# Editing a nanobody against a Paenibacillus rhamnosyl transferase

The target is a rhamnosyl transferase from Paenibacillus, possibly one domain of it: MSKRIVIESNFNTFGFSPHRLTRPWLENRIQIFREFTLKSLLVQTNQDFMAIFKVVPETEKMINEILAKYPRLPKNIMFVTHQEGMERIKTYAGSCENLYLVRMESDDMYHKSYIQQLHDHRPKPGTLVLINQNGYAYDSIHGEMVPMFRKSPPYYVFLYKTSEFTSGYRIKLPGRATHGNVIELPHEILTPRNFVEVIHRYNSIPRTLPVRGRLSKEEQKKVLKEFMG

The starting binder is a 120-residue nanobody: QVQLVESGGGLVQAGGSLRLSCAASGFSFSDSEMAWYRQAPGKQRELVAAIKANGSTYYADFVKGRFTISRGNAKNTVYLQMNSLSVEDTAVYYCATEIDLMGDPEIYYWGQGTQVTVSS

Computed backbone of the complex, before any changes:
């Protein structure tokens, strides 16, 4: 059965703070995106995917000006409005039977094998979502890393029939309608450590990692090579 | 389904105070960022204050220390304490939350609003 994989991310479309609409904020977040998220997408062993980073329409020109200071993004990675993003997904999915819609934060990373894992995946009947419960937390400010487990994380994939998605059907989270509810849908768990949650200088809230369970420098270097090249 | 119900508005003299409340249901309140917006006649809706799940707050510049946003997770309620009110604060005040679902254009949920009128 044919399959298309699309990564969807809210770059500056989610949140109440108006700072997300300002040039200093956008410059800082594009640097973070390029330092972590982009690197993890560039090193994917399988490049058969499309990634859309959704922007507020009023900021699109400014974001394009900032991006123009850097080497051009690959054709499969783009900053677009929601409306253009939906049109791009429809075109990219085409006549493929299945659409995997992958959630990604614009400051986090996926393992270099992740897209290949999704291409190889064969869902059980009725599965609506794939959930990545295992990963790492990385403090890029202090160079510390720990293994991480989240039962119902923001690292998941909705499984659509393409025709249903393009007709407007959307999977809804039951009850409380937050990431904490994705586990309540019919699901499958991807067991590899597929994500890195990054702590960086532009997070809105300071965080420190627990001391117990920190990786050695050698282990950390190996993990970072698997996510960033 | 998401429901947000504002209360506590009314008529108050300049220099006075009001406390707005917003009762929330149909989502995981303790995990959600909440906000107050306002809209004066003929103007666009503007952010007043926001509070993250962890208690972190943001205030618009015009608030200038006069308003305080807070949350009572046990009551699923967000509050806006408004002090030193002036005529410029006259508006309908709305409670809001965001729910991020992939592929879905609906991100913001709003209450019906509560009128605040400040008389000189």

Residues are numbered sequentially along each chain, not by an antibody scheme. All structures here are computed, as is every rise or fall in binding, and none has been checked by experiment.

The site has two main parts. A target loop presents Phe16 to binder residues Glu33, Ala35, Tyr37, Leu47, Ala50, Ala96, Glu98 and Tyr108. The binder's third complementarity-determining region, CDR3, also reaches the target's strands, where it rests against Leu101, Val102, Arg103, Tyr156 and Phe158.

Each mutant is made from and compared with the working design, the best so far, which at first is the starting sequence.

## p.Ala35Tyr/p.Met102Gln

Ala35 in CDR1 touches target Phe16, while Met102 in CDR3 lies against the strand patch around target Tyr156 and Phe158. Replacing both brings a large predicted loss, and neither edit is kept.

The mutant cannot be placed reliably on the target. Tyrosine may crowd Phe16, and a polar amide may suit the largely nonpolar patch poorly, but the pair does not separate these effects.

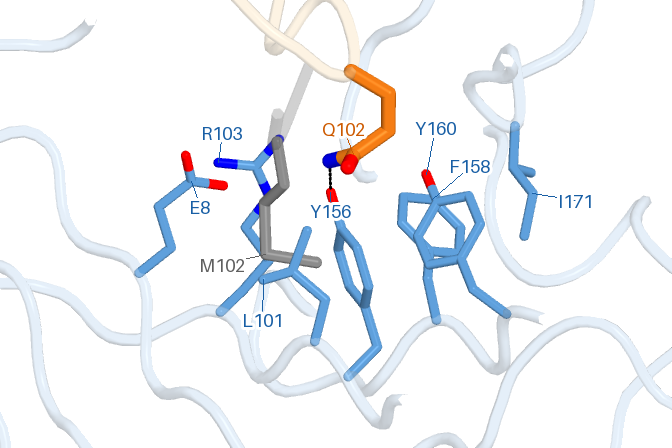
The p.Met102Gln edit is shown with target Leu101, Arg103, Tyr156 and Phe158, with the old side chain gray, the new one orange and target residues blue. Only one of the repeated predictions is pictured each time, with dashes for its possible hydrogen bonds; the text goes by what most predictions agree on, which may be fewer bonds.

## p.Met102Gln/p.Gly103Arg

The same edit at the strand patch now joins one at binder Gly103, whose backbone hydrogen-bonds to target Glu8 and Arg170. This mutant comes out far behind in the prediction and is set aside.

No dependable binding geometry emerges. Altering adjacent residues may disturb how CDR3 sits against the strands, though either edit could be responsible.

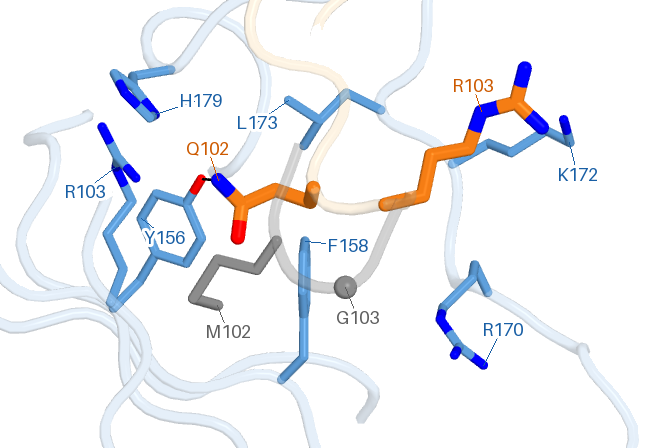
The p.Met102Gln/p.Gly103Arg edits appear with target Arg103, Tyr156, Phe158 and Arg170.

## p.Thr97Trp

Thr97 in CDR3 only grazes target Phe16. Tryptophan here gives a large predicted loss, so threonine stays.

The new contacts are uncertain. A light contact need not mean spare room, and the bulky indole may displace neighbouring binder residues that hold Phe16.

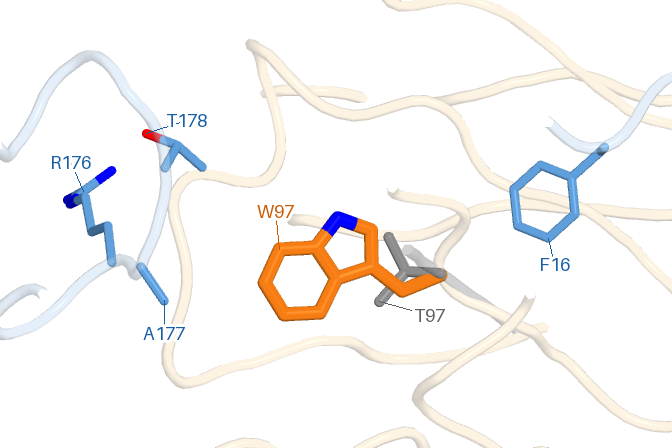
The p.Thr97Trp mutant is laid onto the working design's pose, beside target Phe16, Arg176, Ala177 and Thr178.

## p.Ala96Tyr/p.Glu98Phe

In CDR3, Ala96 touches target Phe16, and Glu98 lies along target Phe14, Gly15 and Phe16, hydrogen-bonding to the Gly15 backbone. The prediction puts the double mutant far behind, and it is dropped.

Its position on the target is unresolved. Two added rings may overfill the space around the loop, but neither can be blamed individually.

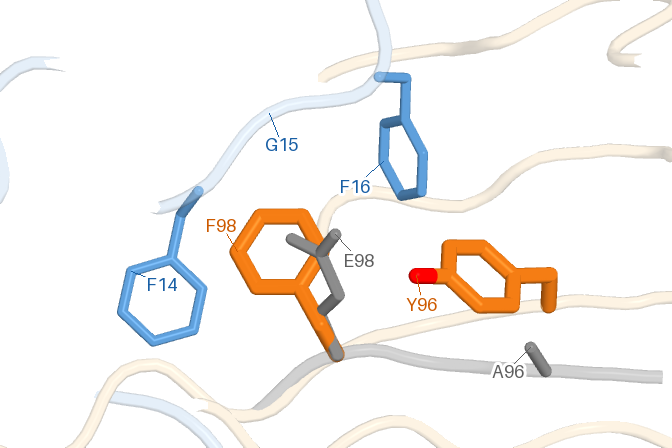
The p.Ala96Tyr/p.Glu98Phe edits are drawn with target Phe14, Gly15 and Phe16.

## p.Gly103Arg

Binder Gly103, with its backbone bonds to target Glu8 and Arg170, now changes alone. The predicted loss is large, and glycine remains.

There is no trustworthy pose to inspect, but this edit evidently suffices to set the design back. Glycine may allow a backbone shape or close approach that arginine cannot, and positive charge near Arg170 could add repulsion.

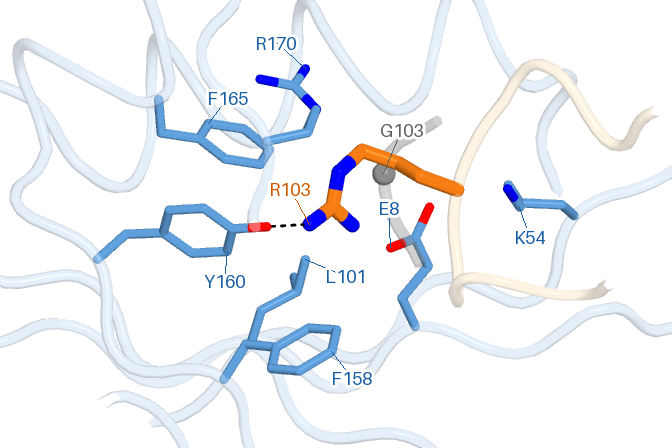
Target Glu8, Lys54, Tyr160 and Arg170 are shown around p.Gly103Arg.

## p.Ile99Arg

Ile99 in CDR3 rests against target Ala177. With arginine, the mutant comes out behind in the prediction, leaving the starting sequence as the working design.

The model offers no reliable new contacts. A long, charged side chain is plausibly a poor substitute for a compact hydrophobic one beside alanine.

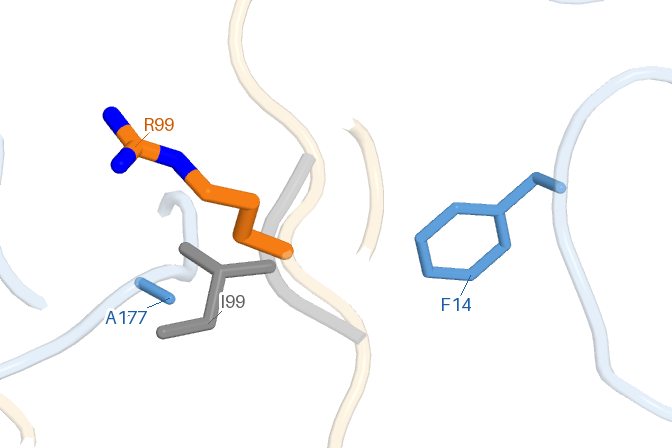
The p.Ile99Arg edit is shown with target Phe14 and Ala177.

## p.Asp100Ala

Asp100 in CDR3 hydrogen-bonds to target Asn10, touches target Phe14 and forms a salt bridge with target Arg103. Trimming it to alanine yields a large predicted gain, and this mutant becomes the working design.

Ala100 keeps only the Phe14 contact. Elsewhere, binder Asn54 now meets target Ile205, and binder Glu106 touches and hydrogen-bonds to target Thr13. Stripping water from the aspartate may have cost more than its polar bonds repaid, or the smaller residue may let the binder settle more closely.

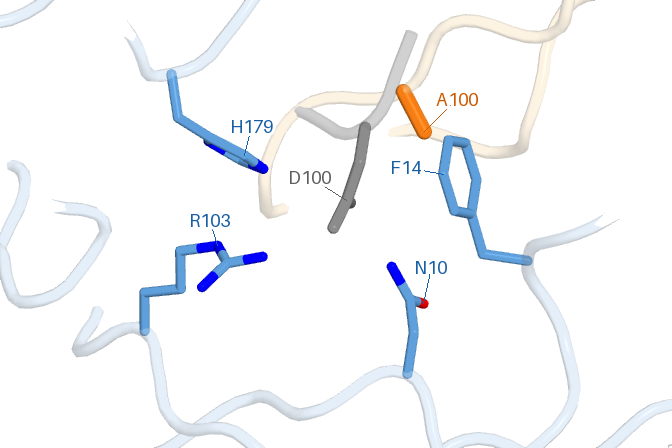
The p.Asp100Ala edit appears among target Asn10, Phe14, Arg103 and His179.

## p.Glu106Val

Glu106 in CDR3 lies against target Thr13 and hydrogen-bonds to it. Valine comes out ahead in the prediction and joins Ala100 in the working design.

Val106 gives up the hydrogen bond and touches both target Thr13 and Phe14. This spot probably prefers a nonpolar side chain, and removing the charge may matter more than the added packing.

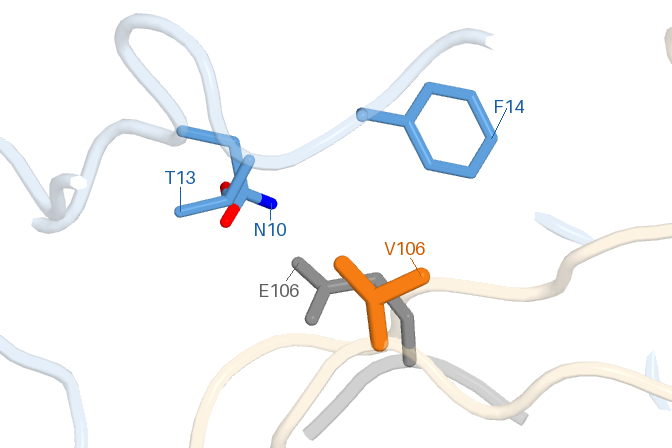
Target Asn10, Thr13 and Phe14 are drawn beside p.Glu106Val.

## p.Tyr58Trp/p.Tyr109Phe

Tyr58 in CDR2 covers target Ser17, Pro18 and His19, while Tyr109 in CDR3 hydrogen-bonds to target Arg176. Exchanging both rings produces a predicted loss, so the tyrosines stay.

Trp58 retains Ser17 and Pro18 but loses His19, and Phe109, lacking the hydroxyl, has no lasting target contact. Either missing interaction could explain the result.

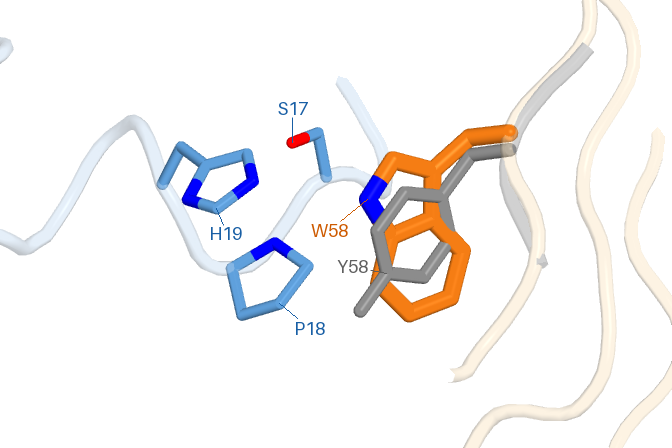
The p.Tyr58Trp edit is shown with target Ser17, Pro18 and His19.

## p.Ala35Tyr

Binder Ala35, which touches target Phe16, is now edited alone. The mutant falls far behind in the prediction and is not carried forward.

Tyr35 contacts Phe16 and hydrogen-bonds to its backbone, and binder Ser28 gains a backbone bond to target Gly175. However, binder Glu33 loses both its packing and its hydrogen bond with Phe16. The larger ring appears to make its contacts at a neighbour's expense.

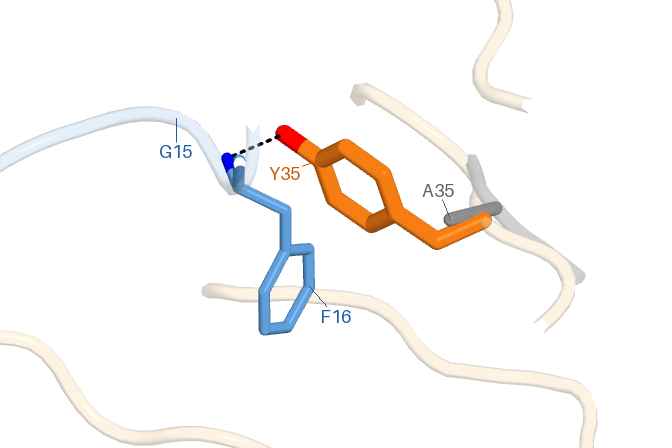
The p.Ala35Tyr edit appears beside target Gly15 and Phe16.

## p.Asp31Ile/p.Glu33Ala

In CDR1, Asp31 has no persistent target contact, whereas Glu33 touches target Phe16 and hydrogen-bonds to its backbone. The result is a predicted loss, and the working design is unchanged.

Ile31 merely brushes target Asn181. Ala33 still touches Phe16 but lacks the hydrogen bond, and binder Ala96 loses its Phe16 contact. New bonds from binder Ser28 to target Gly175 and from binder Tyr108 to target Gly15 apparently do not compensate. A looser hold on Phe16 is a plausible cause, although neither edit is isolated.

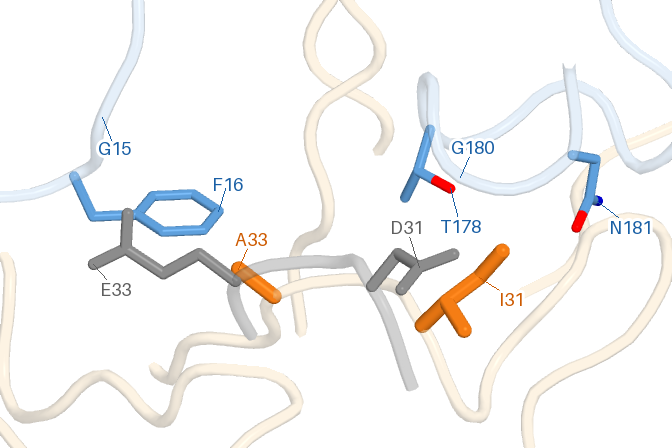
The p.Asp31Ile/p.Glu33Ala edits are drawn with target Gly15, Phe16, Thr178 and Asn181.

## p.Leu101Glu/p.Tyr108Lys

In the binder's CDR3, Leu101 touches target Leu173, while Tyr108 rests on target Phe16 and hydrogen-bonds to target Arg20. Together the edits bring a predicted gain, and both enter the working design.

Glu101 lies against target Lys172 and forms salt bridges with it and target Arg176. Lys108 keeps the Phe16 contact without the Arg20 bond. Binder Ser28 and Asp31 gain hydrogen bonds to the backbones of target Gly175 and Thr178, respectively, and binder Glu33 now touches target Gly15. Charge pairing with this basic loop is a likely contributor, but the credit belongs to the pair.

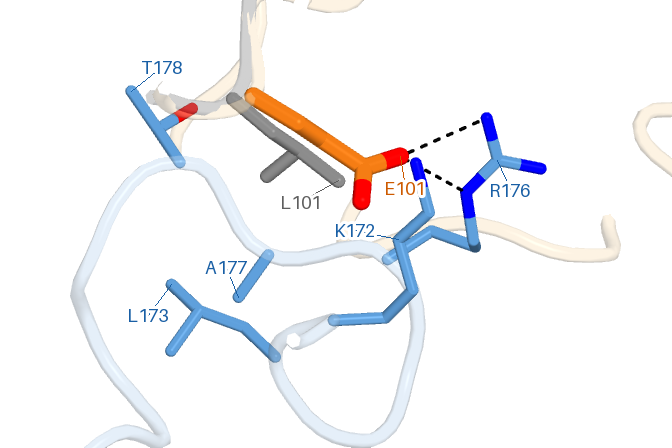
Target Lys172, Leu173 and Arg176 are shown around p.Leu101Glu.

## p.Glu98Met

Binder Glu98 runs along target Phe14, Gly15 and Phe16 and hydrogen-bonds to the Gly15 backbone. Methionine comes out about level in the prediction, so glutamate is retained.

Met98 touches the same residues without the hydrogen bond. A flexible chain that follows the loop may matter more here than the charge at its tip.

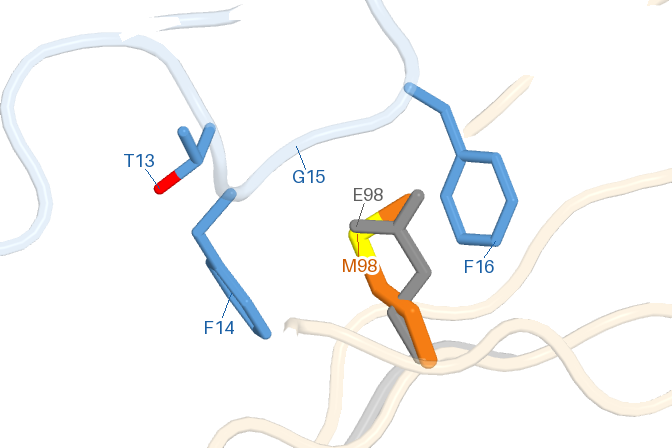
The p.Glu98Met edit is shown with target Thr13, Phe14, Gly15 and Phe16.

## p.Asp31His/p.Val106Ala

Binder Asp31 hydrogen-bonds to the backbone of target Thr178, and binder Val106 touches target Thr13 and Phe14. Predicted binding is essentially unchanged, and the edits are not adopted.

His31 instead meets target Gly180, while Ala106 only skims Thr13 and Phe14. Binder Glu33 and Glu98 lose their packing against target Gly15, and binder Asn54 loses a hydrogen bond to target Ser204. These thinner contacts do not explain the even result.

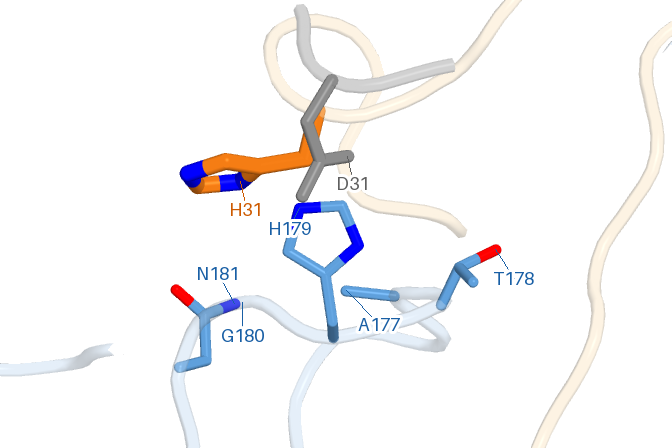
The p.Asp31His edit appears with target Thr178, His179, Gly180 and Asn181.

## The resulting design

The best design of the series carries p.Asp100Ala/p.Leu101Glu/p.Glu106Val/p.Tyr108Lys. It comes out far ahead of the start in the prediction, with a confidently modelled interface.

Its sequence is: QVQLVESGGGLVQAGGSLRLSCAASGFSFSDSEMAWYRQAPGKQRELVAAIKANGSTYYADFVKGRFTISRGNAKNTVYLQMNSLSVEDTAVYYCATEIAEMGDPVIKYWGQGTQVTVSS

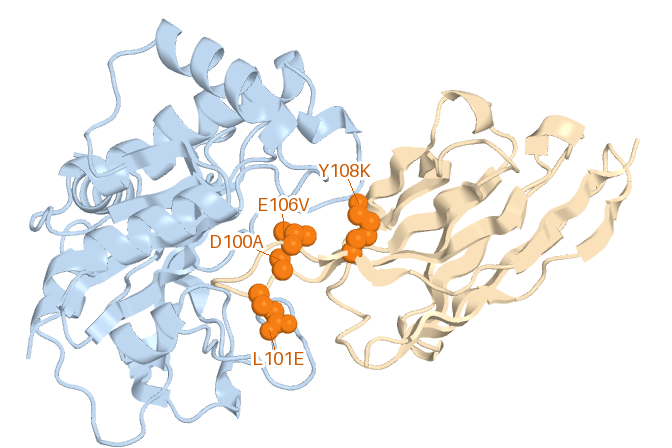
The whole complex is shown with the target pale blue, the binder pale orange and the side chains that differ from the start as orange spheres.

## What this target wants from a binder

The predictions favor a close fit around target Phe16, with small binder residues at 35, 50 and 96 alongside framework Tyr37 and Leu47. Binder Glu33 adds a hydrogen bond to the target backbone, position 98 accepts flexible glutamate or methionine, and lysine at 108 maintains contact with Phe16.

Along the binder's CDR3, they favor keeping hydrophobic Ile99, Met102 against the strands and glycine at 103, with small nonpolar residues at 100 and 106 near target Phe14. Negative charge appears better placed at binder Glu101, tested only with Lys108, and Asp104, which between them pair with target Arg170, Lys172 and Arg176. Binder Tyr58 and Tyr109 supply further packing and a hydrogen bond.

The predictions argue against bulky rings at binder positions 35 and 97, or at 96 and 98 together, and against arginine at 99 or 103. Glutamine at 102, alanine at 33 and the ring swaps at 58 and 109 are also suspect, though each is seen only alongside another edit.